The target is an ankyrin repeat-containing protein from the 50 kb inversion clade.

Target sequence: MNKNNTVQLKAAAEVGNIDFFYAVIQDDPYILECMDSIPFVETPLHVAASKGHLKFATEIMMLKPSFALKLNQQGFSPIHLAMQNDQTMMVYRFVNLNKDLVRVRGREGMTPLHFASQIGEVDLLAEFLFLCPESLST

Starting minibinder: MDLEDLSEEEVEELEELLEELGDLDELLEDKSDDEYRELIRELMERAENPRVRRYYRQLYRRARRYFDDPRDAVRFMFRFIRYLRRR

The predicted pose of the binder on its target:
Amino acid sequence: MNKNNTVQLKAAAEVGNIDFFYAVIQDDPYILECMDSIPFVETPLHVAASKGHLKFATEIMMLKPSFALKLNQQGFSPIHLAMQNDQTMMVYRFVNLNKDLVRVRGREGMTPLHFASQIGEVDLLAEFLFLCPESLST
Amino acid sequence: MDLEDLSEEEVEELEELLEELGDLDELLEDKSDDEYRELIRELMERAENPRVRRYYRQLYRRARRYFDDPRDAVRFMFRFIRYLRRR
């Protein structure tokens, strides 16, 4: 995996530039699979989630859905980062595309449900429970 | 993505059919949702290989789950197919 291309992917995600992102992966076609094989890694989806780049994140969710489950080196998934950075529309986008993301386990087993409860985001917690009522049984 | 694996020749057919539509920006401008749906149907009818036709249908249906605007779904399809070509 080319370290320079990884830096360029994150730079594309930082500003939400889909065309630049595709220029990088077309030049290095297996970079996303290589990144996926690393247990703890910050992916372009993590960066876009933090910055609230909705269209960019949607593109990555379609292209490489497994990135939504990856944890960065601090143990956070993209939806955890979206919540930490007050990216409410991003959080709703993630859950609408894959409701199971409300139960993705991050650092110390913390889920987005746990995080919403811990920080007192009652509207978000109610939306999570409405979208994924199975979470009440566990 | 959980779509069928296509051969290099089949991916080339996908890309060639998209390129026959011409300039993507011009193609996508000022069309209704029904016109975009008809465009995708026309692409599927031009494909001689049944696996390629099925792939277009599946890819479009899946893209429409992610993108409410059919223009965005078609733009994704073009970017994704061109990427497959280089893998």

All structures and outcomes here are computed from models of the binding interface, not measured.

## Trial 1

What does L17I+R87L do to the binder's affinity for the target?

Prediction: It raises it. Binder L87 gives up arginine's salt bridge to target E33, still rests on target P29 and Y30, and adds a backbone hydrogen bond to Y30. Leucine plausibly suits these rings, though I17, away from the interface, may contribute. This becomes the working design.

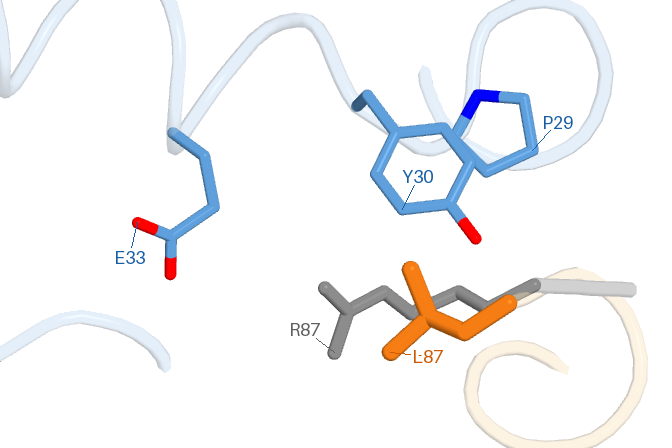
R87L beside target P29, Y30 and E33, with the old side chain gray, the new one orange and target residues blue. Dashes in these pictures mark polar contacts in a single prediction; the description keeps to bonds found in a majority of the models.

## Trial 2

Claim: the L84E variant binds better than the working design. Agree or disagree?

Prediction: Disagree; it binds worse. Neither side chain steadily touches the target. Binder R86 stops packing against target Q26, but the contacts offer no direct explanation.

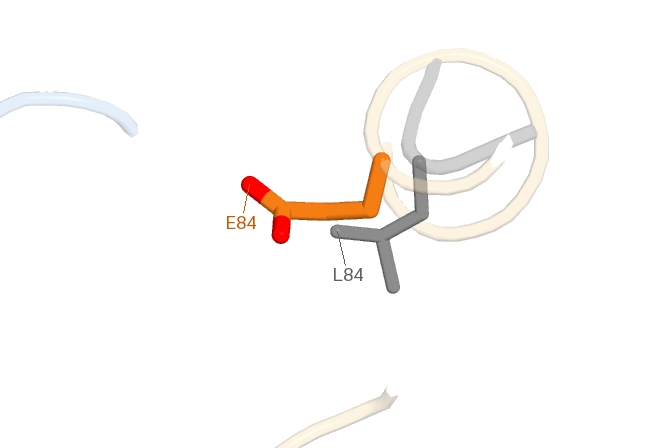
L84E, with no target residue close enough to draw.

## Trial 3

Does the binder bind better with A63I+F67Y?

Prediction: No, far worse. Binder Y67 trades packing on target T58 for a hydrogen bond to target E59. Binder I63 still touches target M62, but binder R62 and Y66 lose packing on target M62 and M61, respectively. Added bulk at either site may unsettle this greasy patch.

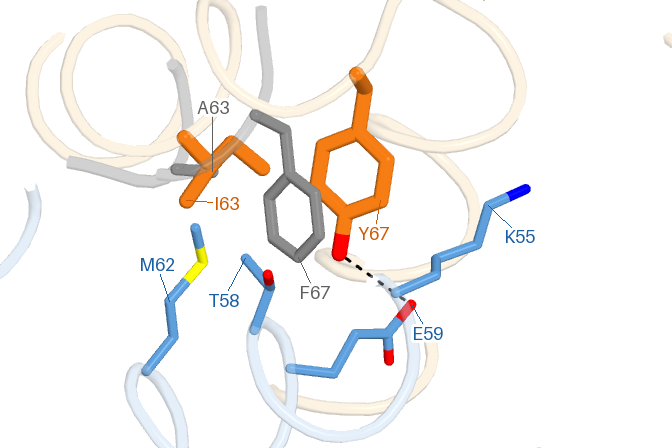
F67Y and A63I near target T58, E59 and M62.

## Trial 4

What does V74A+F80I+R86K do to affinity?

Prediction: It lowers it sharply. Binder K86 keeps target P29 but loses arginine's contacts with Q26. Binder I80 still meets target L63, while binder F76 loses it. Position 74 has no steady target contact, and no single swap can be blamed.

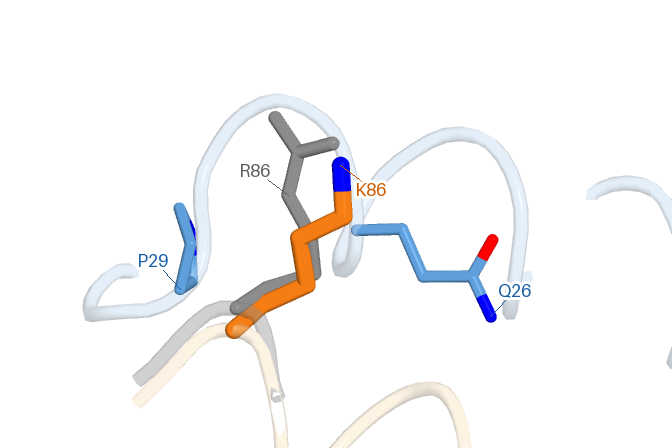
R86K beside target Q26 and P29.

## Trial 5

Claim: L59F+F67M+Y83F improves on the working design. Agree or disagree?

Prediction: Disagree; it binds far worse, and the model cannot place it reliably. Previously, binder L59 grazed target M62, F67 rested on target T58, and Y83 hydrogen-bonded to target P29's backbone. Phenylalanine lacks the hydroxyl for such a bond, but any of the swaps could be responsible.

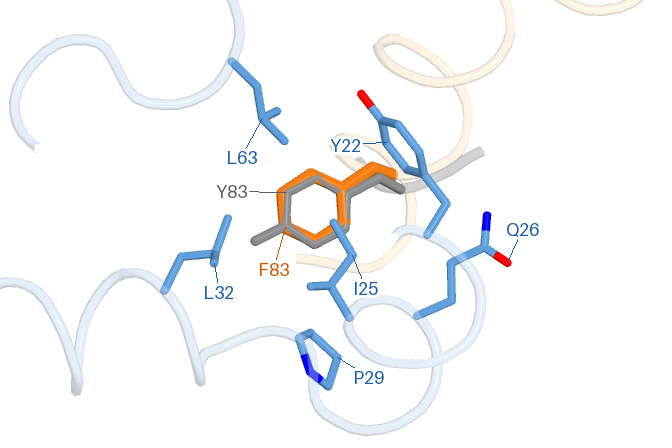
Y83F among target Y22, I25, P29 and L63.

## Trial 6

Does the binder bind better with F80I alone?

Prediction: No, worse. Isoleucine keeps the contact with target L63, but binder F76 loses L63 and binder R62 loses target M62. In this setting, replacing the flat ring seems to disturb the surrounding packing.

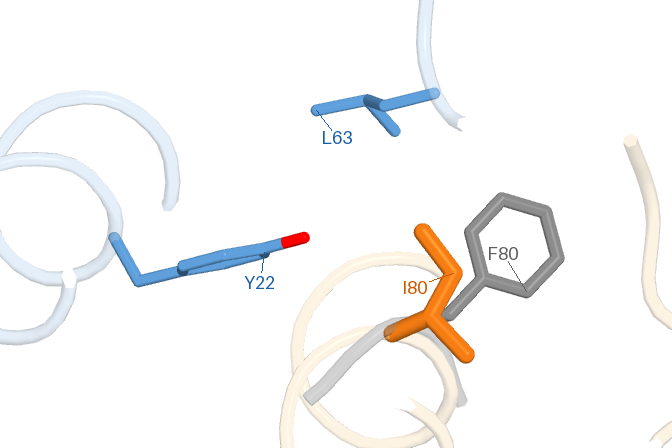
F80I near target Y22 and L63.

## Trial 7

What does F67Q+D72N+F76M do to affinity?

Prediction: It lowers it greatly. Neutral N72 forfeits the binder's salt bridge to target K55, and polar Q67 only brushes target T58. Binder M76 reaches target T58 but leaves L63. The lost charge pair and ring packing are both plausible costs.

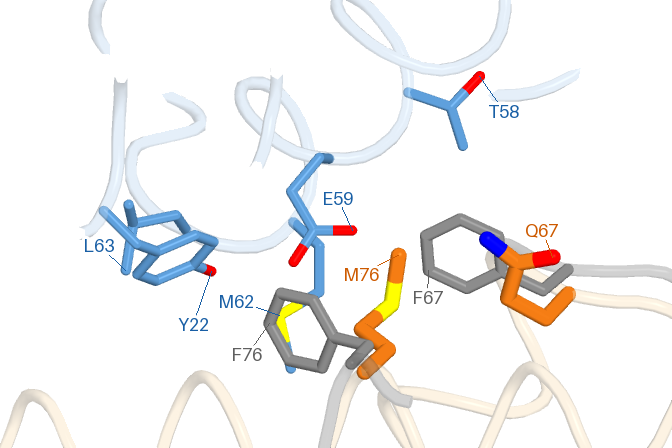
F76M and F67Q near target T58, E59, M62 and L63.

## Trial 8

Claim: Y36F+F76A+L84E makes a better binder. Agree or disagree?

Prediction: Disagree; it is about equal. Binder A76 keeps target E59 and M62 but loses L63, while binder F80 gains M62. Positions 36 and 84 make no steady target contact. Since L84E hurt alone, another swap may be compensating.

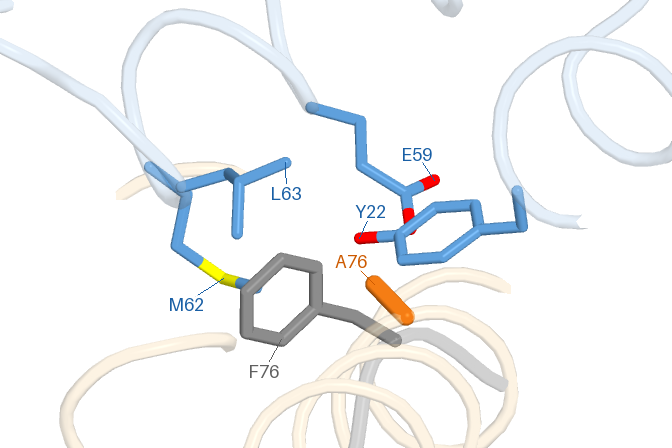
F76A near target E59, M62 and L63.

## Trial 9

Does the binder bind better with F76W+R86S?

Prediction: No, much worse. Despite its size, binder W76 loses target L63. The short S86 still touches target Q26 but loses arginine's hydrogen bond there and its packing on P29. Crowding at 76 or lost reach at 86 could explain the drop.

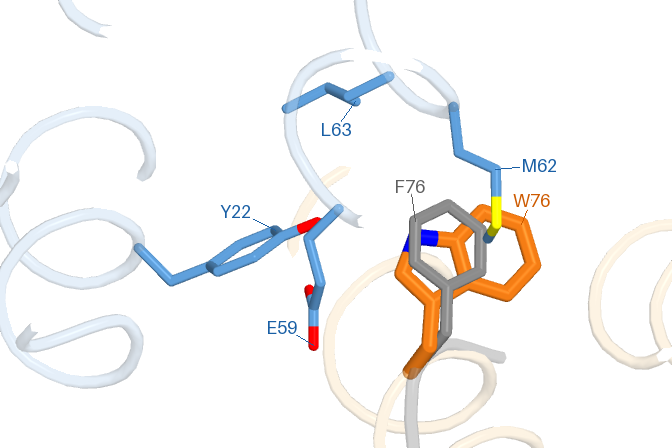
F76W near target E59, M62 and L63.

## Trial 10

What does F76A alone do to affinity?

Prediction: It raises it. Alanine gives up target L63, yet other binder residues gain: R62 hydrogen-bonds to target M62's backbone, D72 packs against target K55, and R79 forms a salt bridge with target D19. Removing the ring may let the helix seat more comfortably. F76A joins the working design.

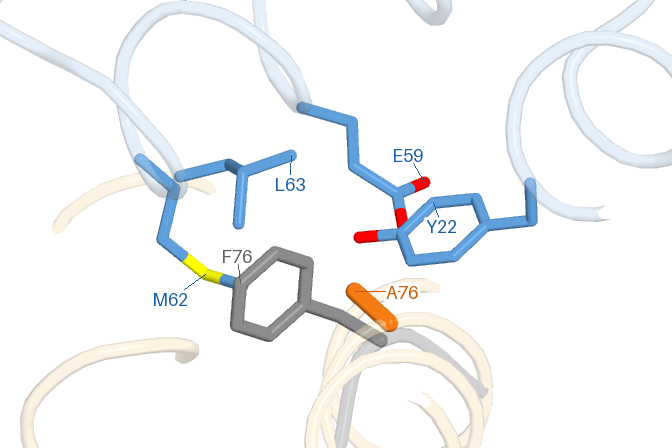
F76A beside target Y22, E59, M62 and L63.

## Trial 11

Claim: R65H+R86K beats the working design. Agree or disagree?

Prediction: Disagree; the two bind about equally. Where arginine only grazed target L97, binder H65 hydrogen-bonds to its backbone, and binder Y66 gains a bond to target M61's backbone. Binder K86 loses the hydrogen bond to target Q26, so gains and losses may cancel.

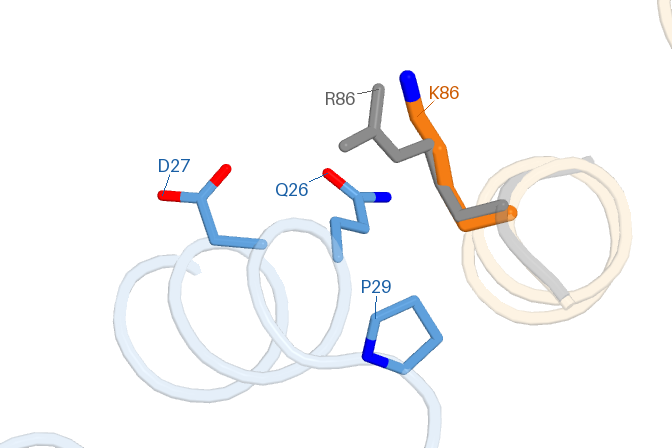
R86K near target Q26, D27 and P29.

## Trial 12

Does the binder bind better with A63K+Y66D+R79F?

Prediction: No, far worse, and no dependable pose emerges. Binder Y66 had covered target T58, M61, M62 and L97, a largely nonpolar surface ill suited to aspartate. Binder F79 cannot form arginine's salt bridges to target D19 and E59, and K63 puts charge where alanine skimmed target M62. Each could contribute.

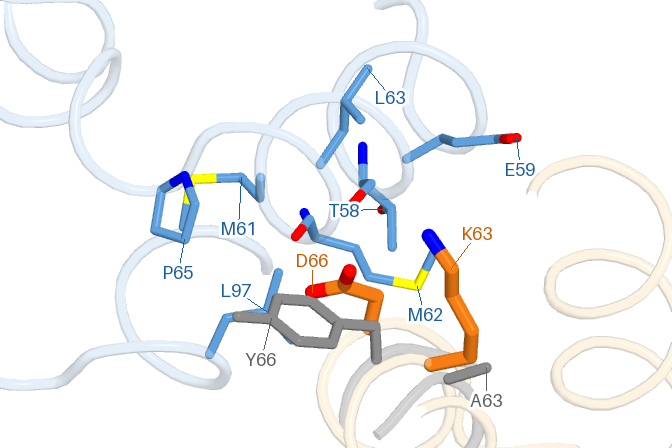
Y66D and A63K laid onto the earlier design's pose, near target T58, M61, M62 and L97.

## Trial 13

What does R46N+R71A+R86K do to affinity?

Prediction: It lowers it steeply. Binder K86 retains only packing on target Q26, and binder R79 and L87 lose their bonds to target D19 and Y30, respectively. Positions 46 and 71 have no steady target contact, so any harm from them is presumably indirect.

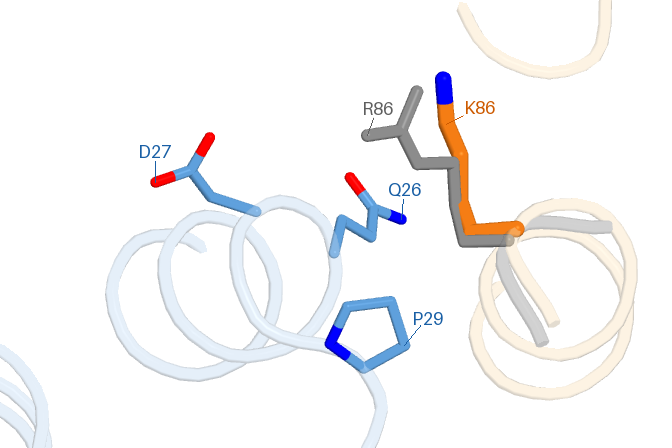
R86K beside target Q26, D27 and P29.

## Trial 14

Claim: R86K alone improves binding. Agree or disagree?

Prediction: Disagree; it is about equal. Lysine loses the hydrogen bond to target Q26's backbone but still lies along Q26 and P29. That bond appears dispensable, which suggests the large drops in trials 4 and 13 involved the accompanying swaps.

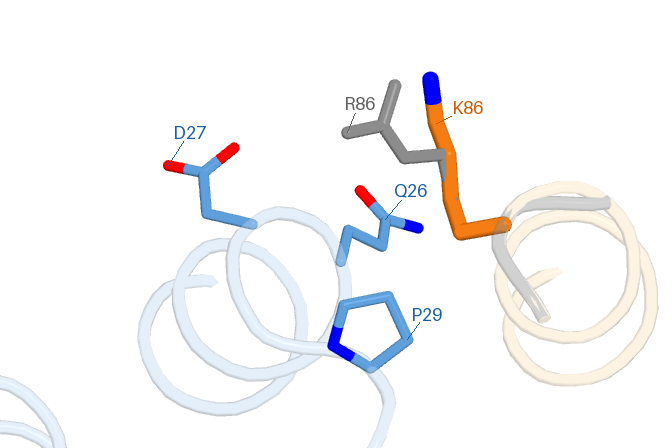
R86K alone, near target Q26, D27 and P29.

## Trial 15

Does the binder bind better with R65H+F80I+I81V?

Prediction: Yes, better. Binder H65 both packs against target L97 and hydrogen-bonds to its backbone, and binder Y66 again bonds to target M61. Binder I80 now touches target M62 as well as L63, though binder R79 loses target D19. Position 81 makes no steady target contact. F80I hurt when F76 was present, so its effect may depend on its neighbors, or the other swaps may outweigh it. All three enter the working design.

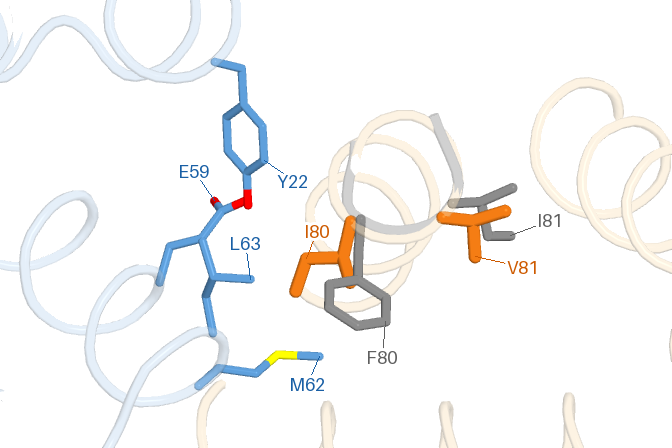
F80I and I81V near target Y22, M62 and L63.

## Trial 16

What does V81I+Y83F do to affinity?

Prediction: It lowers it. Binder F83 keeps target Y22, I25 and P29 but loses L63 and the hydrogen bond to P29's backbone. Binder R86 also stops packing on target Q26 and P29. The missing hydroxyl is a likely cause, although restoring I81, which makes no steady target contact, may matter too.

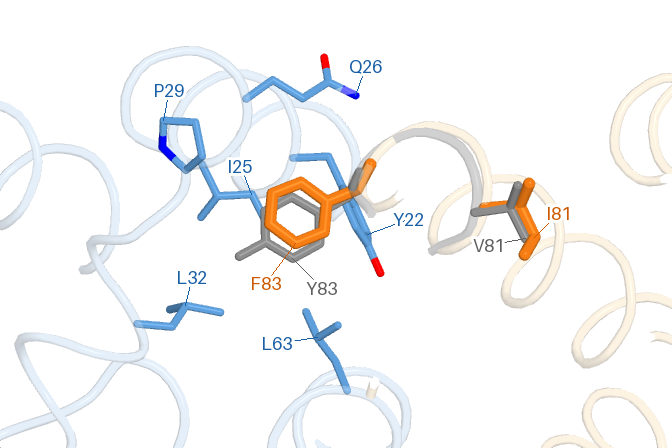
Y83F and V81I near target Y22, I25, P29 and L63.

## What the target wants

The best design comes from trial 15 and carries L17I+R65H+F76A+F80I+I81V+R87L. It has a confidently modelled interface and is predicted to bind far better than the start.

Final sequence: MDLEDLSEEEVEELEEILEELGDLDELLEDKSDDEYRELIRELMERAENPRVRRYYRQLYRRARHYFDDPRDAVRAMFRIVRYLRRL

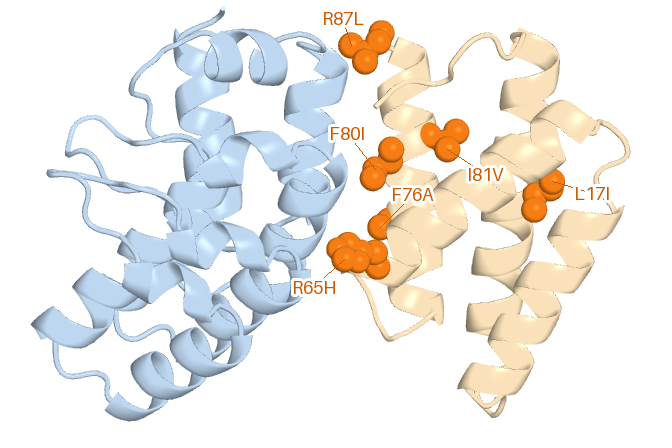
The final complex, with the target pale blue, the binder pale orange and the changed side chains as orange spheres.

The predictions favor aromatic binder residues Y66 and F67 over the target's T58, M61 and M62 patch, with small A63 nearby and H65 against target L97. On the binder's last helix, they favor alanine over phenylalanine at 76, nonpolar packing from 80 onto target M62 and L63, and tyrosine at 83 to bond with target P29's backbone. Binder D72 and R79 supply opposite charges for target K55 and E59. Long, basic arginine or lysine serves at 86, and leucine at 87 suits target P29 and Y30.

The predictions argue against glutamate at binder position 84. More tentatively, because these swaps came in groups, they discourage bulk at 63 or 76, polar replacements at 66 or 67, removing the charges at 72 or 79, and losing the hydroxyl at 83.